# Designing a minibinder against a DUF3859 domain-containing protein from Cypionkella sp.

Target sequence: MRKILIIALTVCSSLAAAGTTPAPQHSAQIAQLAAQVMCSPRITDRTTAAQISDGFINQAKALPKLRFDQQAVPAAIGVSFGVVFQPEHALAGVRNLTYRPNQAKPDVYYADIPAKPDRFNGFSFELPEELQIGLWRFESWQGDSLLYRAEFQVVPADSLPQLVAQCQGMS

Starting binder: MTKAEIEARVDALSEEERREAEARFRARAEEVARENDVDYAWILDSFANHPDSILVLSDEELRAEIERRIDARRRR

This is the structural model for those sequences.
């Protein structure tokens, strides 16, 4: 009579240690900054070109008032995350870096940032291939001077189901 | 176009070439918004994190990228 040895491998899915992500940092050139998660804008609105006052391609709509002060981000389409900030004064030629998991070099873009509240630099999940679990980092620089650095932990969507449901159930 | 080729072309842009590419993107986004019955402002904001990649895409590549994002939202 042969005994069948069954080896059960139990995988602990509680590796998301909340509080291991460093708080955002910023220079004195930034008056306020918060790391936030929010719902992406709806595609069914009808915002005309005349209603767009900012002039930048990266913030045509006002941010939603409902925003969450957290650095854990569910990997779901319709979720946005990043820094919400106000510079002390207008900043020209800002170099913005996005470090993603599984990518050796950051994405880079340049922007001029007006001296207005609620400026946003971050990422909006719009495509399935963007849903990369792991550490994301946003940095912004003026020349060799760091303006800010903020890190986010992107986690499986089912780790934050109420946030996902809110962002995908909004009409 | 490869990621390295995109990066090299972006690095080569003059300030005036960047402004011209931004204007081209806005015009294309407005056309695509009208054609697909979606919010122009959403298209602008959906590329907030990647304006440099849009600066070197052909008109066809940019349209395809916008349409992929519309399709992904409509499927979820």
């Amino acid at each position: 009579m042969r005994k069948i040895l069954i080896i059960a491998l139990t995988v602990c899915s509680s590796l998301a240690a909340a509080g291991t992500t460093p708080a955002p940092q910023h220079s004195a050139q930034i008056a306020q900054l918060a790391a936030q998660v929010m719902c992406s804008p709806r595609i069914t609105d009808r915002t005309t070109a005349a209603q767009i006052s900012d002039g930048f391609i990266n913030q045509a709509k006002a941010l939603p008032k409902l925003r969450f002060d957290q650095q854990a981000v569910p990997a779901a389409i319709g979720v946005s995350f990043g820094v919400v900030f106000q510079p002390e004064h207008a900043l020209a030629g800002v170099r913005n870096l996005t470090y993603r998991p599984n990518q050796a070099k950051p994405d880079v873009y340049y922007a001029d940032i007006p001296a207005k509240p609620d400026r946003f630099n971050g990422f909006s999940f719009e495509l399935p291939e963007e849903l990369q679990i792991g550490l994301w980092r946003f940095e912004s620089w003026q020349g060799d001077s760091l303006l800010y650095r903020a890190e986010f932990q992107v986690v499986p969507a089912d780790s934050l189901p109420q946030l996902v449901a809110q962002c995908q159930g909004m009409s | 176009m490869t990621k390295a080729e995109i990066e090299a072309r972006v690095d080569a842009l003059s300030e005036e070439e960047r402004r011209e590419a931004e204007a081209r993107f806005r015009a294309r986004a407005e056309e695509v918004a009208r054609e697909n019955d979606v919010d122009y402002a959403w298209i602008l904001d959906s590329f907030a994190n990647h304006p440099d990649s849009i600066l070197v895409l052909s008109d066809e590549e940019l349209r395809a990228e916008i349409e992929r994002r519309i399709d992904a939202r409509r499927r979820r």

All structures and binding outcomes here were computed, and none was measured.

## R to K at position 69

Replacing R with K in the binder's fourth helix gave a variant predicted to bind more strongly than the starting design. R69 had rested against target E126 and L127 and formed a salt bridge with E130. The shorter, still positive lysine kept the packing without the bridge, so these contacts did not explain the gain. This variant became the running best.

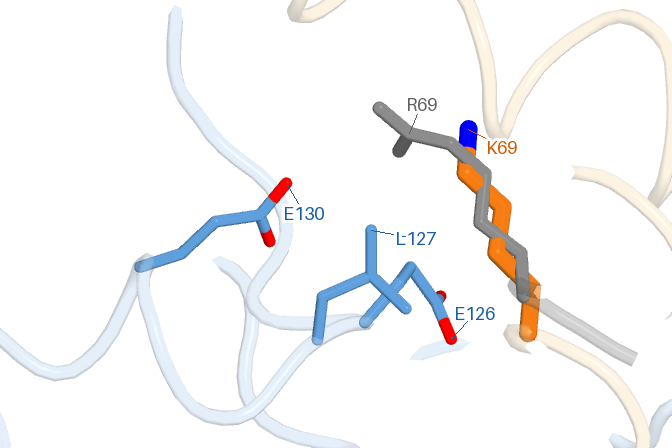
R to K at position 69 near target E126, L127 and E130, with the old side chain gray, the new one orange and target residues blue. The close-ups each come from a single predicted structure, whose polar contacts are dashed; the text goes by what most predictions agree on, which may be fewer bonds.

## S to R at position 46

Predicted binding fell sharply with this replacement in the third helix. Binder S46 had only grazed target E126, and the variant could not be placed reliably on the target. Arginine's charge complements glutamate, but its bulk may have been hard to accommodate.

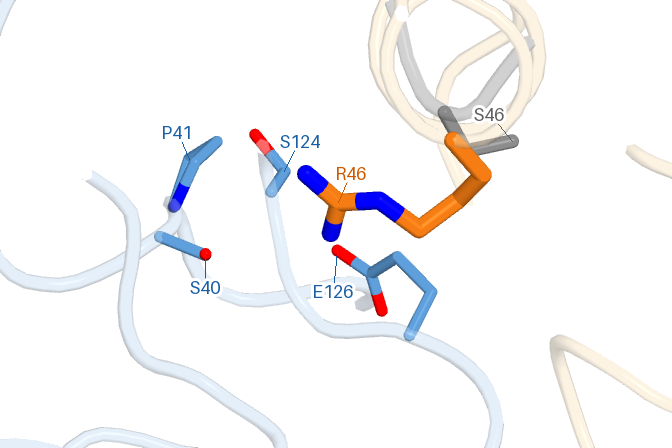
S to R at position 46, with target S40, P41, S124 and E126.

## K to E at position 3 and R to L at position 73

The computed verdict on this pair was much weaker binding. In the first helix, K3 had formed a salt bridge with target D107, whereas E3 made no lasting contact. In the fourth, R73 had paired with target E126 and hydrogen-bonded to the P41 backbone. L73 merely lay against target I43 and E126, and the binder shifted. Either lost positive charge could have mattered.

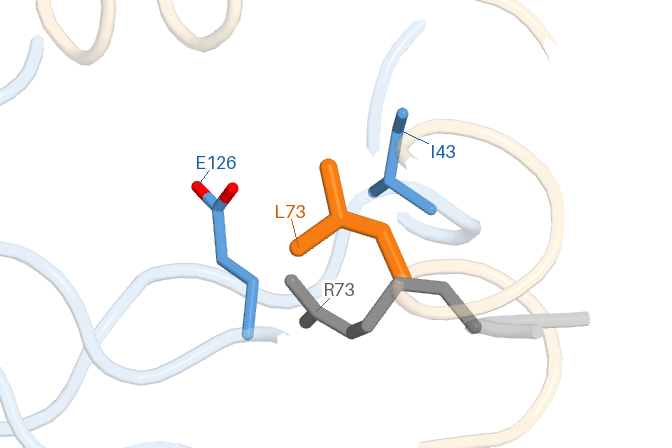
R to L at position 73, with target I43 and E126.

## N to G at position 49 and R to I at position 73

With these replacements, the binder was predicted to fall far short of the running best. Loop residue N49 had leaned on target F123, which glycine scarcely reached. I73 touched target I43 and E126 but could not supply arginine's polar bonds. The binder moved, and the two effects could not be separated.

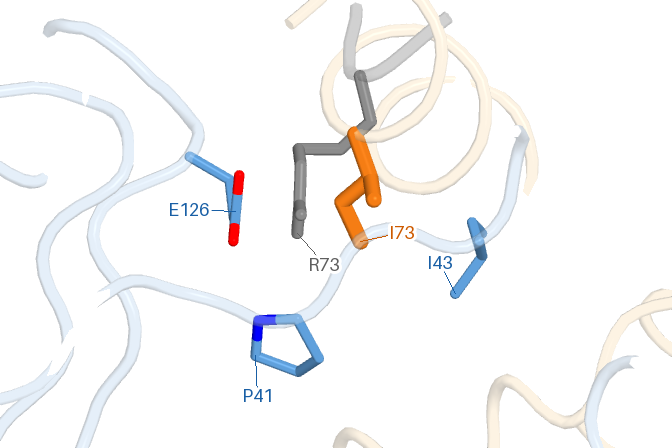
R to I at position 73, with target P41, I43 and E126.

## R to T at position 73

Modelled affinity turned out far lower. Threonine retained contact with target I43 but lost the P41 hydrogen bond, the E126 salt bridge and the packing against I77 and G78. Together with the leucine and isoleucine variants, this suggested that the site needed arginine's reach and charged tip.

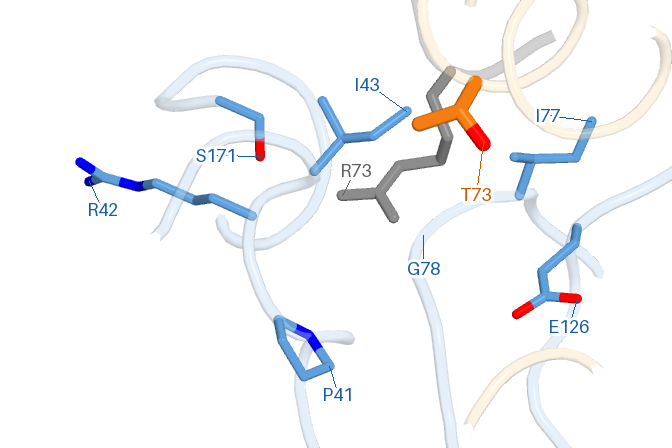
R to T at position 73, with target P41, I43, I77, G78 and E126.

## N to G at position 49 and I to V at position 54

The prediction classed this variant as strongly affinity-lowering. Binder loop residues N49 and I54 had lain against target F123 and F56, respectively. Trimming both may have removed useful contact with these aromatic rings, though no dependable binding position emerged to confirm it.

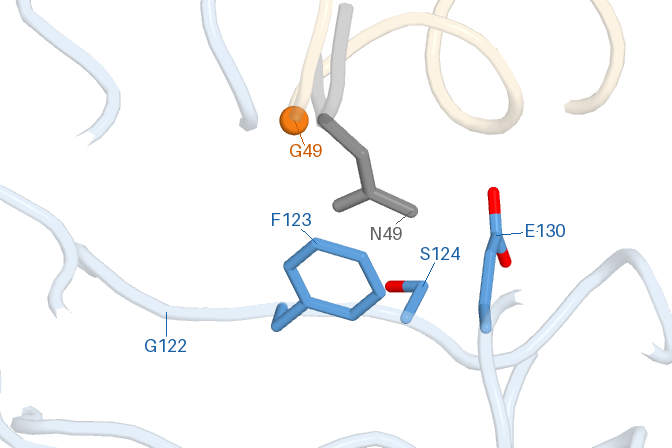
N to G at position 49, with target G122, F123, S124 and E130.

## R to L at position 76

This variant seemed, in the prediction, to bind much less strongly than the running best. R76, the binder's last residue, had touched target I77 and Q168 and hydrogen-bonded to the Q168 backbone. Leucine kept only the I77 contact, suggesting that a hydrogen-bonding side chain mattered here.

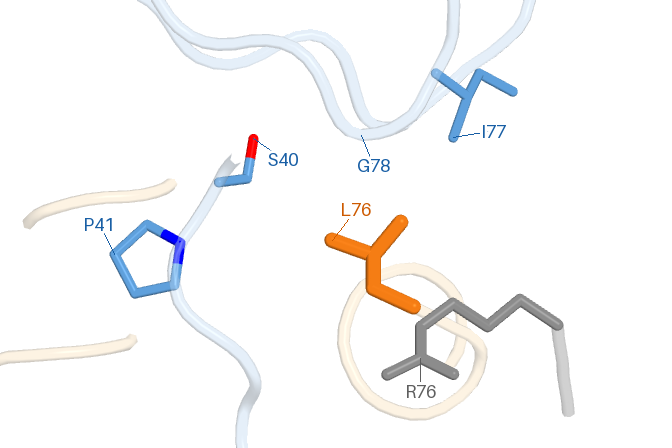
R to L at position 76, with target S40, P41, I77 and G78.

## H to Q at position 50

The expected change in binding was a large decrease. In the running best, loop residue H50 had only brushed target E130, and the glutamine variant had no trustworthy placement. So faint a contact did not account for the loss.

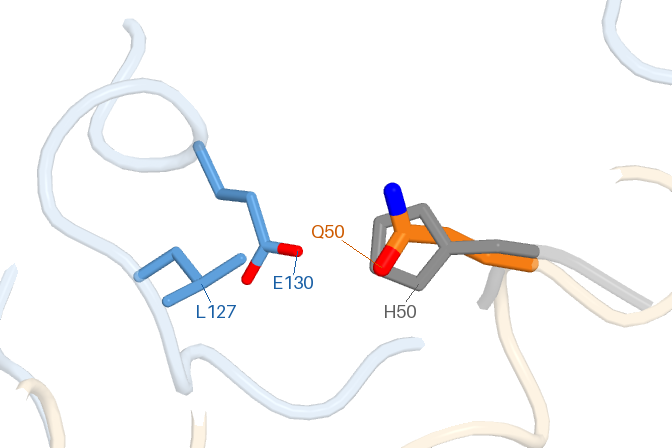
H to Q at position 50, with target L127 and E130.

## W to F at position 42

Binding was predicted to worsen greatly. From the third helix, W42 had packed against target I43 and E126 and hydrogen-bonded to E126. Phenylalanine, smaller and lacking the ring NH, kept only I43, and the binder shifted. Aromatic character alone was apparently insufficient.

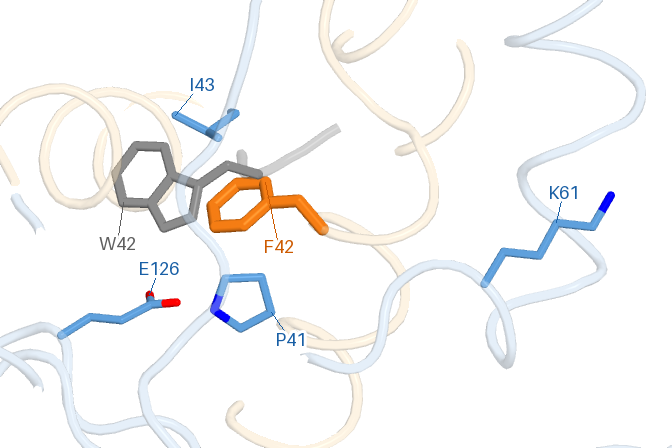
W to F at position 42, with target P41, I43, K61 and E126.

## F to L at position 25 and D to Q at position 37

Carrying these replacements, the binder badly underperformed the running best in the prediction. F25, in the second helix, had contacted target F56, while loop residue D37 had formed a salt bridge with target R46. The variant's placement was uncertain, and losing either the ring or the charge could have been responsible.

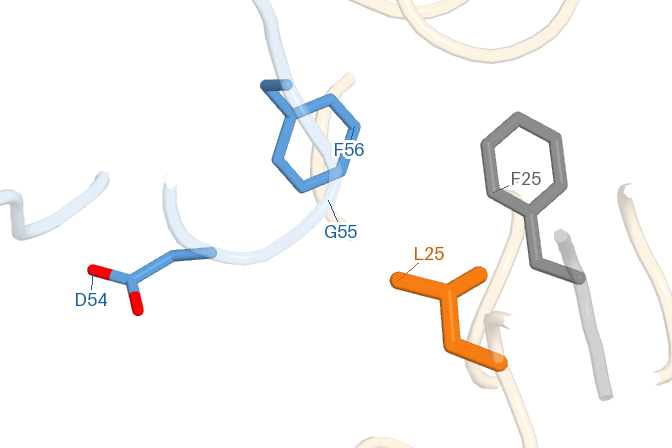
F to L at position 25, with target D54, G55 and F56.

## E to Q at position 22 and P to M at position 51

Predicted affinity came out higher with this pair. In the second helix, E22 had touched target F56. The neutral Q22 instead lay against target Y109 and Y110 and hydrogen-bonded to the Y110 backbone. Loop residue P51 had contacted target I57 and Y109. M51 kept Y109 and made a backbone hydrogen bond to target D107, plausibly because methionine has the backbone NH that proline lacks.

The binder also shifted, gaining a salt bridge from its D11 to target K105 while losing those from K3 to target D107 and from D37 to target R46. A closer fit along the target's 107–110 strand may have outweighed these losses, but neither replacement could be credited alone. Both were carried forward with K69 as the new running best.

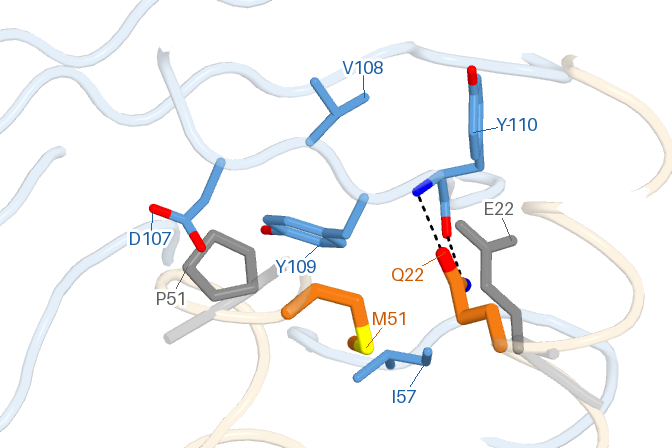
E to Q at position 22 and P to M at position 51, with target I57, D107, Y109 and Y110.

## W to F at position 42 and A to T at position 48

This variant was rated as greatly reducing predicted affinity. W42 now had only glancing contact with target E126, and F42 lay against target I43. In the same helix, T48 touched target Y109 as alanine had. Binder N49 lost its hydrogen bond to target T98, but the contacts did not show which replacement was responsible.

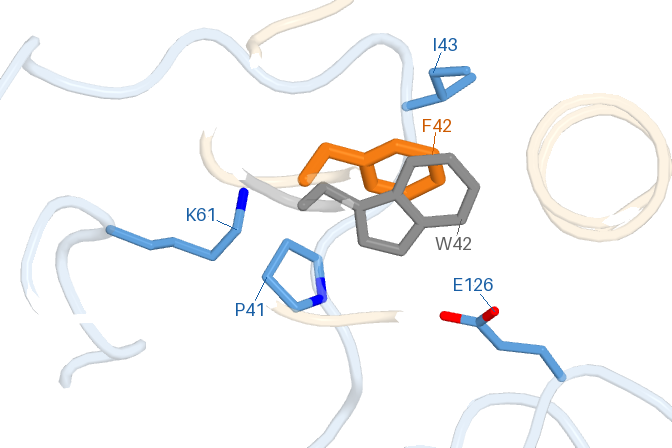
W to F at position 42, with target P41, I43, K61 and E126.

## S to R at position 46 and N to G at position 49

This variant appeared in the model to bind far more weakly than the running best. By now, S46 hydrogen-bonded to target E126, while N49 hydrogen-bonded to target T98 and N121 and lay against F123. Glycine has no side chain for such bonds, and arginine may have crowded its site, though the variant could not be positioned with confidence.

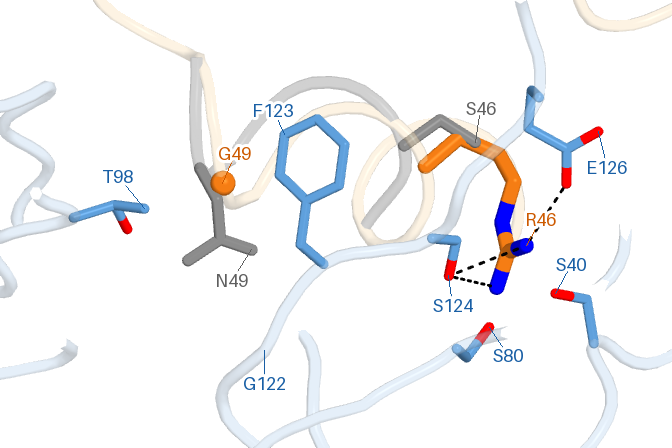
S to R at position 46 and N to G at position 49, with target T98, F123 and E126.

## A to T at position 48 and D to S at position 52

The computed effect on binding was a steep drop. T48 preserved alanine's contact with target Y109. In the following loop, S52 removed a negative charge close to target D107 and still bonded to the V108 backbone, but lost D52's backbone hydrogen bond to D107. Any relief from repulsion was perhaps outweighed by that loss or by threonine's bulk.

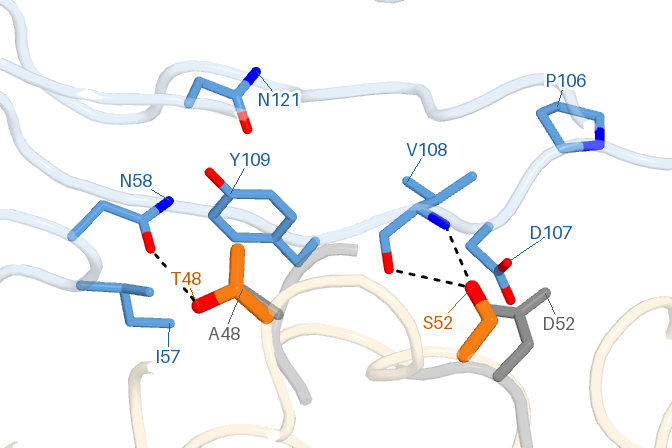
A to T at position 48 and D to S at position 52, with target D107, V108 and Y109.

## A to E at position 41

The predicted verdict was substantially poorer binding. A41, in the third helix, had no persistent target contact in the running best. Glutamate only skimmed target S53, Q59 and K61, forming no salt bridge with the lysine. Binder R18 and R19 also lost packing against target V108 and Y110, so the larger, charged residue may have disturbed the fit.

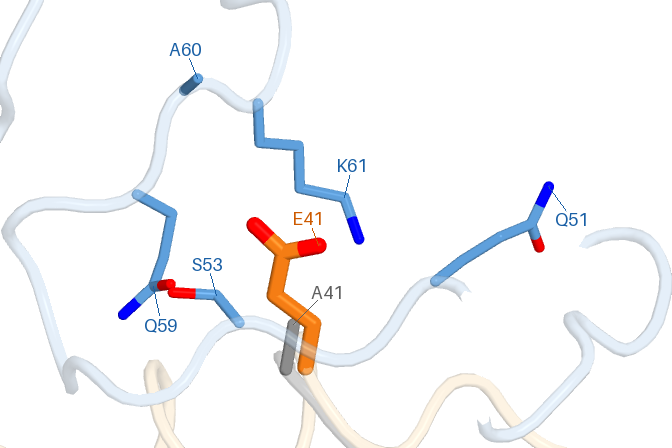
A to E at position 41, with target S53, Q59 and K61.

## R to I at position 73 and R to L at position 76

With both in place, the binder was expected to trail the running best by a wide margin. I73 kept contact with target I43 but lost the hydrogen bond to P41. R76 had been bonding to the backbone of target S40 and P41, whereas L76 kept only a bond from its own backbone to target R42 and touched I77. Nonpolar side chains apparently could not satisfy this loop.

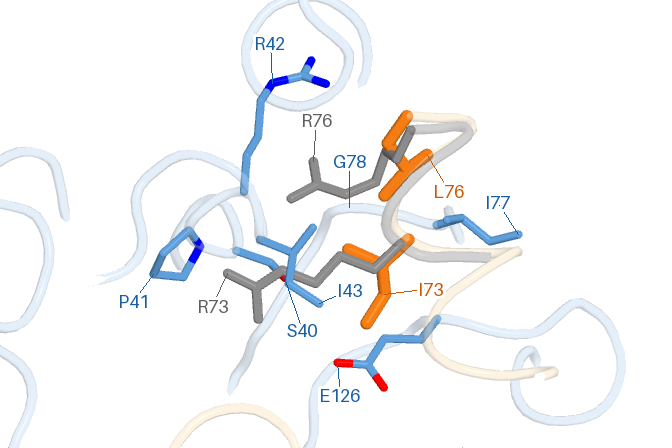
R to I at position 73 and R to L at position 76, with target S40, P41, I43 and I77.

## S to R at position 46 and R to L at position 76

Computed affinity proved much lower. Binder R46 exchanged serine's hydrogen bond to target E126 for a salt bridge, but binder K69 lost its own bridge to that residue, possibly through competition. L76 gave up the bonds to target S40, P41 and R42 and hardly reached I77. Each replacement had also been unfavorable alone.

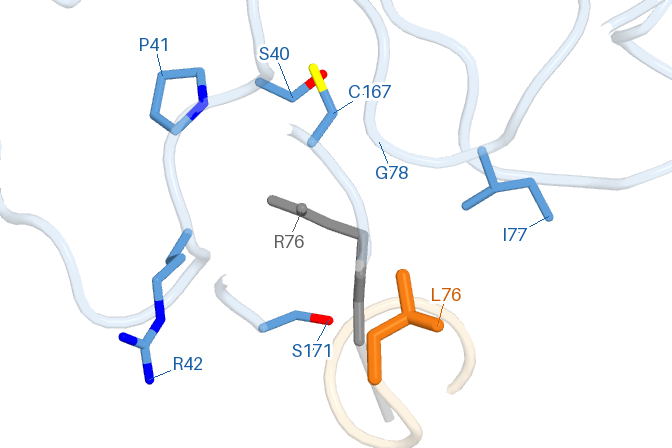
R to L at position 76, with target S40, P41, R42 and I77.

## The overall best design

The best design combined R to K at position 69, E to Q at position 22 and P to M at position 51. Its interface was modelled with confidence, and it was predicted to bind better than the start.

Final binder: MTKAEIEARVDALSEEERREAQARFRARAEEVARENDVDYAWILDSFANHMDSILVLSDEELRAEIERKIDARRRR

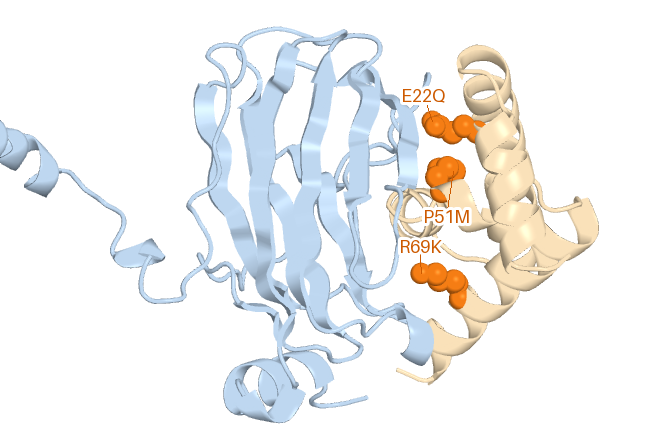
The final complex, with the target pale blue, the binder pale orange and side chains that differ from the start as orange spheres.

## What this target wants from a binder

The predictions favored close contact along the target's 107–110 strand, with a neutral amide at binder position 22 and methionine at 51, tested only together. Binder R18 and D52 added hydrogen bonds there. Nearby, N49 offered a polar side chain to target T98 and N121, although its replacements always came with another change.

The target's acidic E126, E129 and E130 were met by binder R68 and K69, with lysine preferred to arginine at 69. The target's 40–43 loop favored long, hydrogen-bonding arginines at binder positions 73 and 76.

The predictions argued against shorter, uncharged residues at those two positions, and against swapping small A41 and S46 for long, charged ones. They also favored keeping W42 and H50, where even fairly conservative replacements were costly.